# Shaping an antibody interface against RimM

The target is the PRC barrel domain of ribosome maturation factor RimM from Leptospira borgpetersenii serovar Hardjo-bovis.

Target sequence: KDEFYVRDLIGLQAIDEFGKSLNWKLTDIQDNPAHPILVFSKSEEEEILIPFLHVFVGELNLEKKTIVLIQPELWN

Starting antibody Fv, numbered sequentially along each chain: VH: QVQLQQSGAELVKPGASVKISCKASGVTSTDYYSNWVKQRPGKGLEWIGQIDSESGKTNYNGKFKGKATLTADKSSSTAYMQLSSLSSEDSAVYFCARLDLEDEDEMSEYWGQGTSVTVSS VL: DIQMTQTTSSLSASLGDRVTISCRASQDIRIFLNWYQQKPDGTVKLLIYYAKVLRSGVPSRFSGSGSGTDYSLTISNLEQEDIATYFCQQILSTPLTFGGGTKLEIK

Computed backbone of the complex, before any changes:
């Protein structure tokens, strides 16, 4: 059973599957009636909501502070 | 392979209560939401509420607070909805829908076959 | 509460046609929307989740699109088995409300 502490995930930088930064920063994880929702800051006034599913979310690297997003254009 | 079997049709008098069961087979997960949905003849679908199998916590549509009571039995993989103080407006088909929270790859949601409830004088 | 509207209650089309079923939300739902198929025998299946992602096992002739308040389900190359009623549902916040449904018939 793999568990992540919420505090360890805040601040992760979103990258695409090729390692290119999307310039989105994980700021919160919220409950939802279906799946946990990753909340990214795109800009000061824009947020991106991504359900925490492997079809959308790839590898996390806590040492490099990165999180891979799959097909990120779905949410922009 | 996953199947939800709901209890059979109910014909009841006004003022009575009924309890509908929804049993899952072909499942290994124990962390799921059970959602309940009402469909009157010729009408659309109404979400009644959901119950978290792990915590037992419920969320109800305000229209059904006091009308519906949701419970779940993890050991038998069975969810229940009790409807109280039945009236003609409660005559409908009721569905359960199970969302597997342990499936991290896709939205694994399955529906039961529906249970017809008829309230007659 | 978020209201979901499917203004077309029934639709008739020919085999092989492309049809589009519309769904509108009373406020921005951020693509938190599912599409369901209810066959004439009453059975219900999830077709599409988060507006655009096909459930495994669903034929590729089904697709979803939209953002904000306006969403669509498109069925290309209609087949006899597509006779059903199609419902949208917002899954952003409780109560998880449904559209009124669109009944599809094949001529």
């Amino acid at each position: 059973k793999d568990e992540f502490y919420v505090r360890d995930l805040i601040g992760l930088q979103a990258i695409d599957e090729f390692g290119k930064s999307l310039n989105w920063k994980l700021t919160d994880i919220q409950d939802n009636p279906a799946h946990p929702i990753l909340v990214f800051s795109k800009s000061e006034e824009e947020e991106i909501l991504i359900p925490f599913l492997h079809v959308f979310v790839g590898e996390l690297n806590l040492e490099k502070k990165t999180i891979v997003l799959i097909q990120p254009e779905l949410w922009n | 392979q996953v199947q939800l079997q709901q209890s059979g049709a109910e014909l009841v008098k006004p003022g009575a209560s009924v309890k509908i069961s929804c049993k899952a087979s072909g499942v290994t997960s124990t962390d799921y939401y059970s959602n309940w949905v009402k469909q009157r003849p010729g009408k659309g679908l109404e979400w009644i509420g959901q119950i978290d199998s792990e915590s037992g916590k419920t969320n109800y549509n305000g229209k059904f607070k006091g009308k519906a009571t949701l419970t779940a039995d993890k050991s038998s993989s069975t969810a229940y909805m009790q409807l109280s103080s039945l009236s003609s407006e409660d005559s409908a088909v009721y569905f359960c829908a199970r969302l597997d929270l342990e499936d991290e790859d896709e939205m694994s949601e399955y529906w039961g076959q529906g249970t017809s409830v008829t309230v007659s004088s | 509460d978020i209201q979901m509207t499917q203004t077309t209650s029934s639709l008739s089309a020919s085999l092989g046609d492309r049809v589009t079923i519309s769904c509108r939300a009373s406020q921005d739902i951020r693509i938190f929307l599912n599409w369901y198929q209810q066959k004439p025998d009453g059975t219900v299946k999830l077709l599409i989740y988060y507006a655009k992602v096909l459930r495994s096992g669903v034929p590729s002739r089904f697709s979803g699109s939209g953002s904000g308040t306006d969403y669509s389900l498109t069925i290309s190359n209609l087949e006899q088995e597509d006779i059903a009623t199609y419902f949208c549902q917002q899954i952003l916040s409780t109560p998880l409300t449904f559209g009124g449904g669109t009944k599809l018939e094949i001529k």

All structures and binding effects here are model predictions, and experiments might show something different.

## Light-chain contacts around F56 and P33

The first mutant is L:Y50P + L:L92K (L: and H: mark the antibody's light and heavy chains, and target residues have no prefix). L:Y50 hydrogen-bonds to H35 and lies against P51, F56 and W75, while the backbone of L:L92 bonds to N32. Predicted binding is greatly reduced, and the model cannot place the antibody reliably. Proline removes the aromatic ring and may distort CDR-L2, but either swap could be responsible.

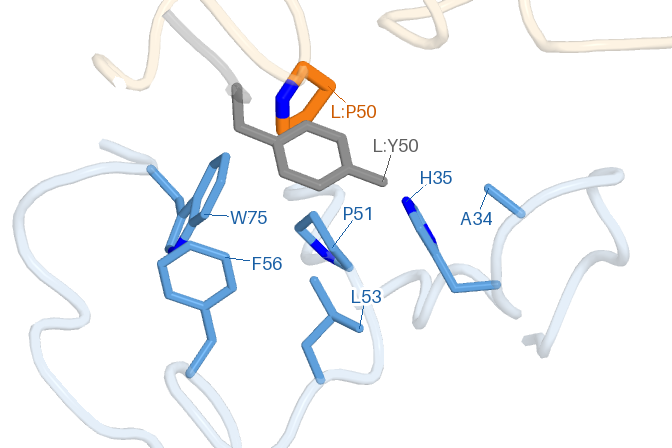
L:Y50P beside A34, H35, P51, L53, F56 and W75, with the old side chain gray, the new one orange and target residues blue. Dashes in these pictures mark polar contacts in a single prediction; the text goes by what most predictions agree on, which may be fewer bonds.

L:Y50L, again made from the starting design, replaces only the tyrosine that meets H35, P51, F56 and W75. This mutant is less likely to bind, by the model. Its placement is also uncertain, so new contacts cannot be described. Leucine keeps the hydrophobic character, which suggests that the site also needs tyrosine's flat ring, its hydroxyl or both.

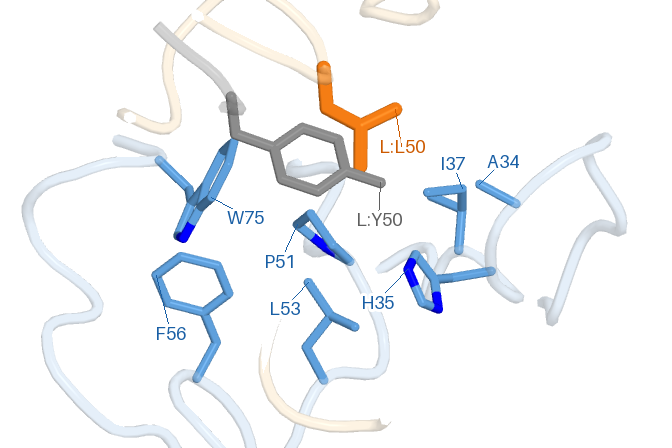
L:Y50L among target residues including H35, P51, F56 and W75.

In CDR-L3, L:T94F enlarges a threonine that rests against P33. Predicted binding is essentially unchanged, and the swap is not kept. Phenylalanine still meets P33, while hydrogen bonds from L:R30 to the E47 backbone and from the L:L92 backbone to N32 disappear. Any benefit from the ring may be offset, or those bonds may matter little.

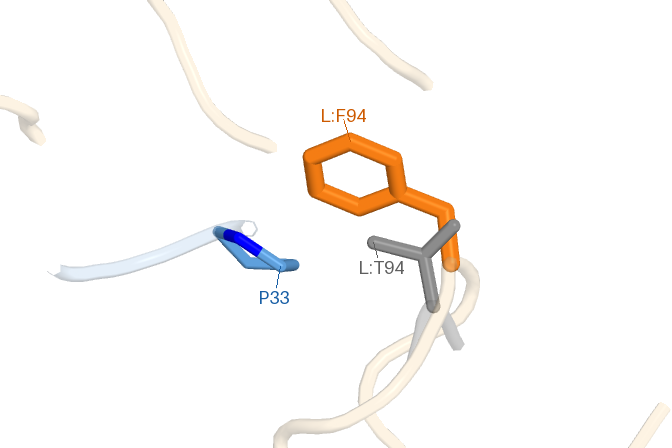
L:T94F next to target P33.

L:V53L lengthens a CDR-L2 side chain that touches F56. The predicted effect is positive, and this becomes the best design so far. Leucine has the same partner, so the likely gain is a closer fit, with the extra carbon covering more of the hydrophobic ring.

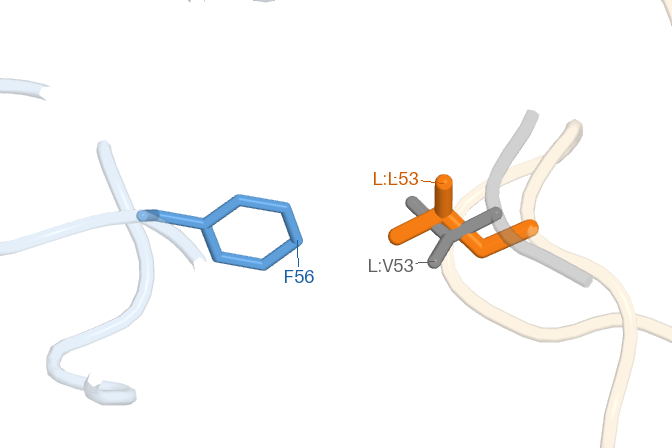
L:V53L next to target F56.

L:L96V shortens a CDR-L3 leucine in contact with P33. Predicted binding is improved, and the swap is carried forward alongside L:V53L. Valine still touches P33. The smaller side chain may let the target loop settle more comfortably, although the contacts alone do not explain the gain.

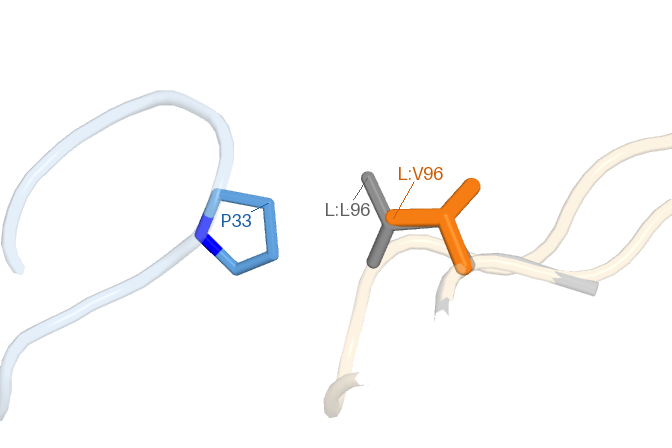
L:L96V beside target P33.

L:L53F puts an aromatic ring in place of the leucine lying against F56. The swap is predicted to be very harmful, so leucine stays. Phenylalanine reaches V55 and L74 as well as F56, and the L:L92 backbone loses its bond to N32. That loss is tolerated in L:T94F, making crowding by the rigid ring the likelier cause. Touching more of the target need not mean fitting it better.

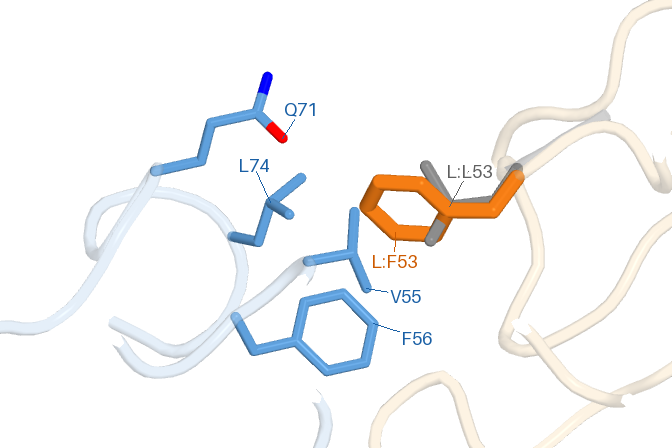
L:L53F with target V55, F56, Q71 and L74.

## CDR-H3 and CDR-L1 along L49 to H54

H:D103K + L:R30S alters charge on both chains. H:D103 only grazes target L53, whereas L:R30 lies against L49 and hydrogen-bonds to the E47 backbone. By the model, this mutant is more likely to bind, and both swaps join the best design so far. Lysine remains at the fringe of L53, serine just brushes L49 and W75, and neighbouring L:I31 gains contact with P51. Removing arginine may let CDR-L1 sit closer, or the charge reversal may help; their shares cannot be separated.

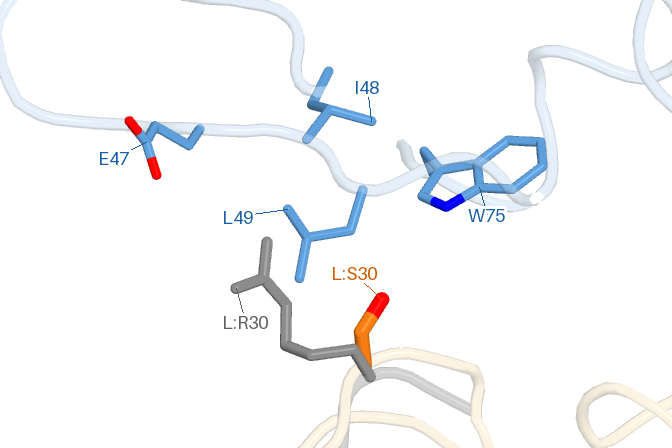
L:R30S near target E47, I48, L49 and W75.

H:E104D shortens a glutamate that lies against H54, holding it through a backbone-to-backbone hydrogen bond and a further hydrogen bond. Predicted binding stays about the same, and glutamate is retained. Aspartate keeps the backbone bond, gives up the other H54 contacts and leans on target L53. The backbone pairing may therefore matter more than the side chain's exact reach.

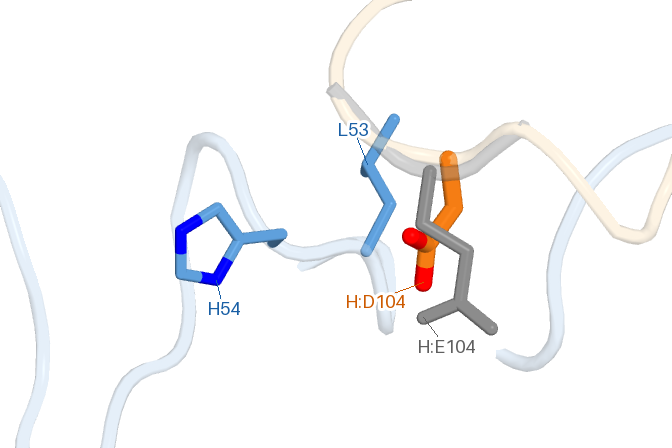
H:E104D beside target L53 and H54.

## The N32 to H35 loop and its surroundings

H:Y33N + H:D105W replaces a tyrosine covering P33 and A34, along with an aspartate that scarcely reaches V55. The predicted effect is strongly negative, and neither swap is kept. Asparagine hydrogen-bonds to the P33 backbone, tryptophan lies against H54, and L:I31 loses P51. The missing tyrosine ring or the added bulk in CDR-H3 could be at fault, and this mutant alone cannot distinguish them.

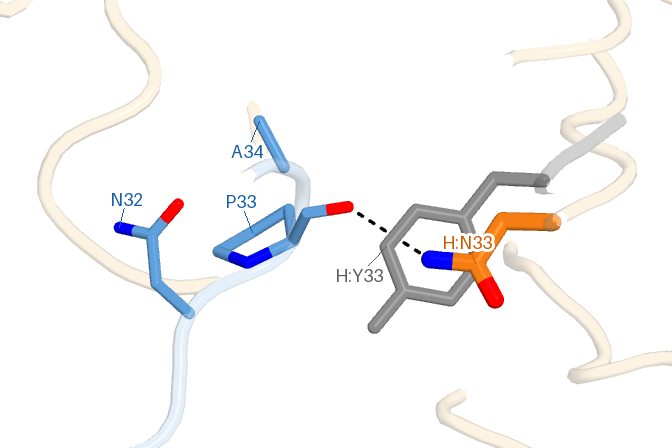
H:Y33N beside target N32, P33 and A34.

H:L99R + L:Y49E introduces charges at a leucine touching A34 and a framework tyrosine that skims target L53. This mutant is far less likely to bind, by the model, and is dropped. Neither new residue holds a lasting target contact, and the antibody shifts. H:K103 now meets H54, while H:E106 meets L53 and bonds to the H54 backbone. In exchange, H:Y33 loses P33, H:M107 loses H35, and H:E104 loses its backbone pairing. A long, charged arginine plausibly fits poorly against the methyl group of A34, though the glutamate may also contribute.

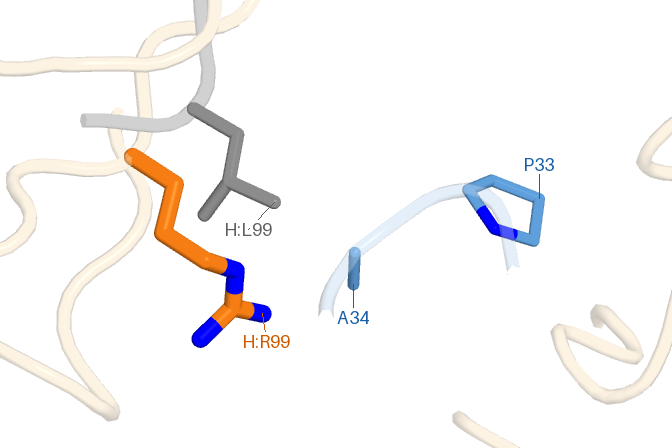
H:L99R near target P33 and A34.

In H:M107L + L:F32V, the original methionine rests against H35 and the phenylalanine spans I37, L49 and P51 on the target's strands. Predicted binding is sharply reduced, and the pair is discarded. Leucine only brushes A34 and H35, and valine makes no persistent contact. L:I31 also loses P51, and L:Y50 loses both its hydrogen bond and its packing with H35. The shorter side chains probably leave gaps that unsettle their neighbours, though neither swap is isolated.

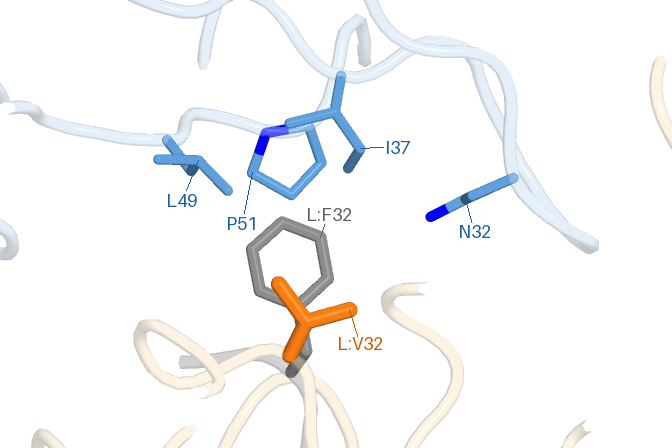
L:F32V with target N32, I37, L49 and P51.

L:V96I adds a carbon to the valine touching P33. The swap is predicted to be harmless but brings no clear gain, so valine stays. Isoleucine keeps the P33 contact. Valine and isoleucine both branch at the beta carbon, unlike the original leucine, so shape may count for more than size here.

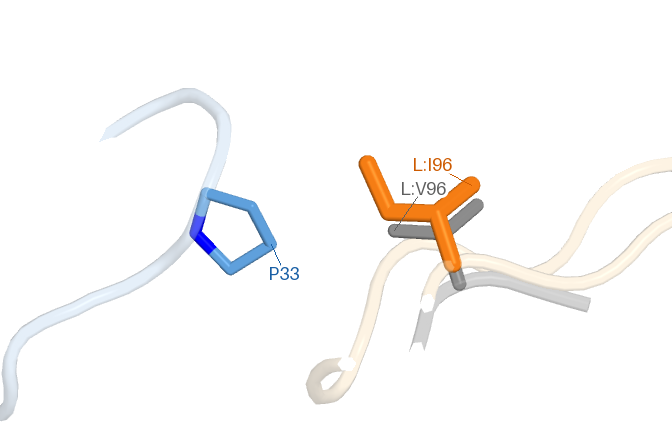
L:V96I next to target P33.

H:Y33P + H:E104Q changes the tyrosine over P33 and A34 and the glutamate bonded to H54. The model makes this mutant much less likely to bind, and it is set aside. Proline has no stable hold on the target. Glutamine stays against H54 and keeps the backbone pairing but lacks the additional hydrogen bond, and L:I31 loses P51. Since H:E104D sheds that same bond harmlessly, a proline-distorted CDR-H1 is a reasonable suspect, although the lost negative charge could also matter.

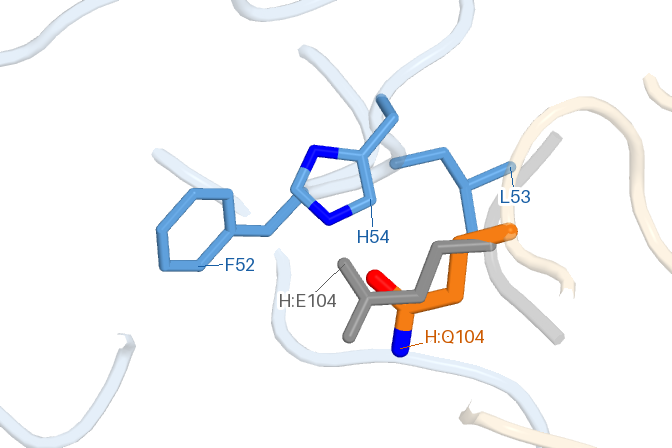
H:E104Q beside target F52, L53 and H54.

Next comes H:Q50L + L:F32Y. In the best design so far, H:Q50 touches P33 and hydrogen-bonds to its backbone, while L:F32 covers I37, L49 and P51. The pair is predicted to be very harmful and is not kept. No reliable binding arrangement emerges, so any explanation is tentative. Leucine cannot supply glutamine's side-chain hydrogen bond, and tyrosine may push a polar hydroxyl into a hydrophobic patch.

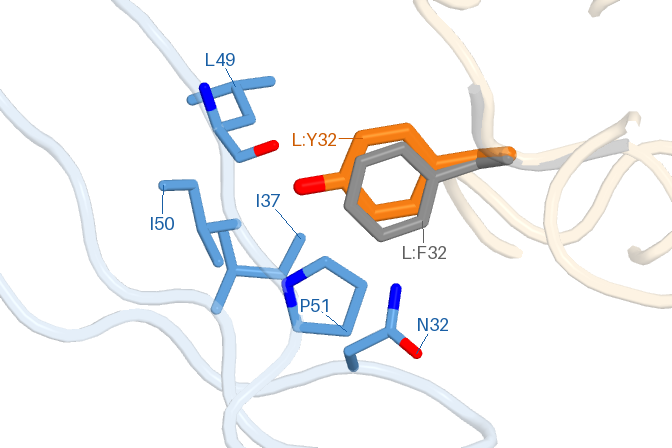
L:F32Y laid onto the earlier design's pose, with target N32, I37, L49, I50 and P51.

H:Y33N now appears alone, removing the ring that covers P33 and A34. The predicted effect is roughly neutral, and tyrosine remains. Asparagine again bonds to the P33 backbone, which may compensate for the lost packing. This points to H:D105W, alone or in combination, as the source of the earlier pair's large decline.

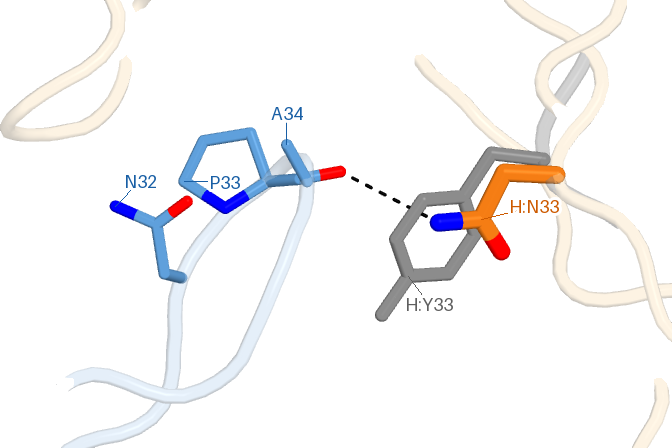
The single swap H:Y33N with target N32, P33 and A34.

## The rim at H54, V55 and F56

H:K103F + L:L53M replaces a lysine at the edge of target L53 and a leucine that by now touches both V55 and F56. Predicted binding is reduced, so both original residues stay. Phenylalanine finds no steady partner, while methionine keeps V55 and F56. L:Y49 gains contact with target L53, but L:I31 loses P51. An unpartnered hydrophobic ring or methionine's greater flexibility could account for the decline.

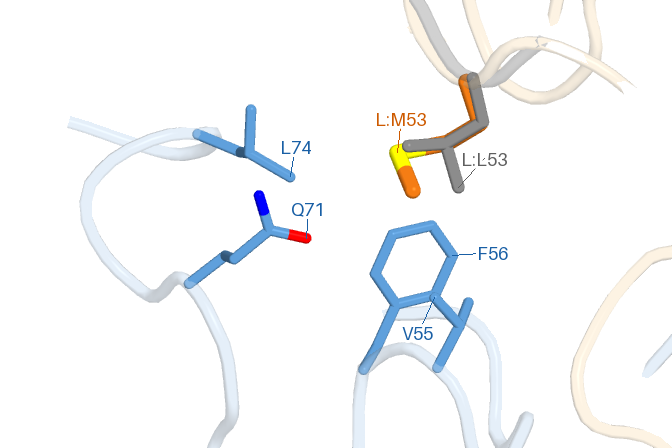
L:L53M with target V55, F56, Q71 and L74.

H:D105I makes a hydrophobic residue of the aspartate that lightly brushes V55. The predicted effect is strongly negative, and the swap is rejected. Isoleucine lies against H54 and V55 and forms a backbone-to-backbone hydrogen bond with V55, yet L:I31 again loses P51. As may happen with tryptophan here, new contacts at this edge perhaps come at the cost of the light chain's fit. Losing the negative charge is another possible cause.

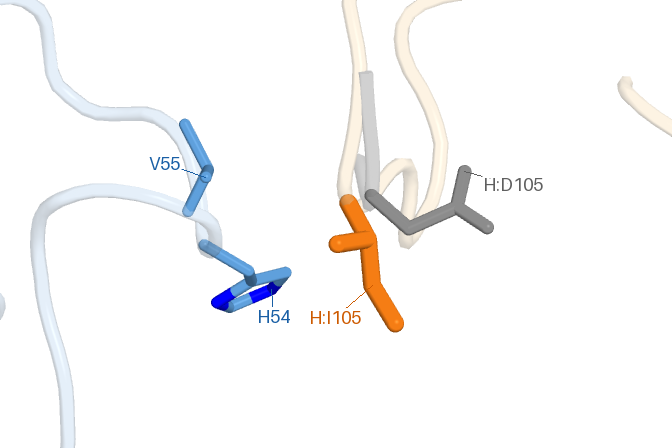
H:D105I beside target H54 and V55.

## The whole interface

The best design overall carries H:D103K + L:R30S + L:V53L + L:L96V. Its predicted binding is greatly improved over the start, and its interface is modelled with confidence.

Final sequence: VH: QVQLQQSGAELVKPGASVKISCKASGVTSTDYYSNWVKQRPGKGLEWIGQIDSESGKTNYNGKFKGKATLTADKSSSTAYMQLSSLSSEDSAVYFCARLDLEKEDEMSEYWGQGTSVTVSS VL: DIQMTQTTSSLSASLGDRVTISCRASQDISIFLNWYQQKPDGTVKLLIYYAKLLRSGVPSRFSGSGSGTDYSLTISNLEQEDIATYFCQQILSTPVTFGGGTKLEIK

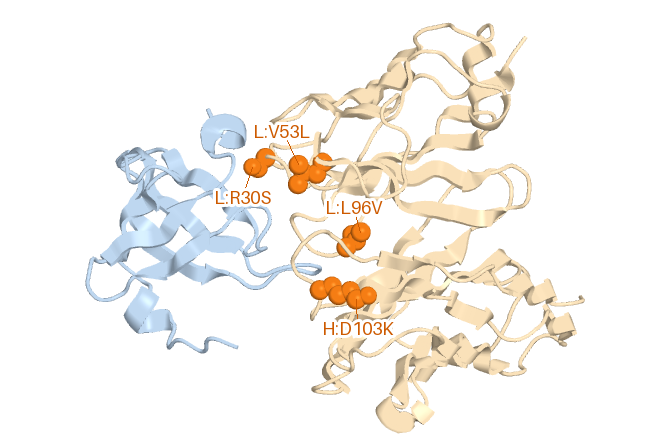
The final complex, with the target pale blue, the binder pale orange and side chains that differ from the start shown as orange spheres.

The predictions favor close hydrophobic cover of the target surface formed by I37, L49, P51, F56 and W75. L:I31, L:F32 and L:Y50 supply it, with the tyrosine also bonding to H35. Against V55 and F56, L:L53 does better than either valine or phenylalanine. Contact between L:I31 and P51 appears with the L:S30 and H:K103 pair and vanishes in several poorer mutants, so it may signal a well-seated light chain.

Around P33, A34 and H35, the favored design keeps hydrogen-bonding H:Q50 and nonpolar H:L99 and H:M107, although the evidence for these, as for L:F32, comes from paired swaps. Valine or isoleucine suits L:96, tyrosine or asparagine suits H:33, and L:94 accepts threonine or phenylalanine. Backbone hydrogen bonds tie L:I91 and L:L92 to N32, and H:104, where either acidic residue serves, to H54.

The predictions argue against replacing the L:Y50 ring, placing an aromatic ring at L:53, or putting a bulky hydrophobic residue at H:105. Less directly, they also disfavor prolines at contact positions and a charge facing A34. They reward modest adjustments that preserve the fit of both chains over added contacts at a single site.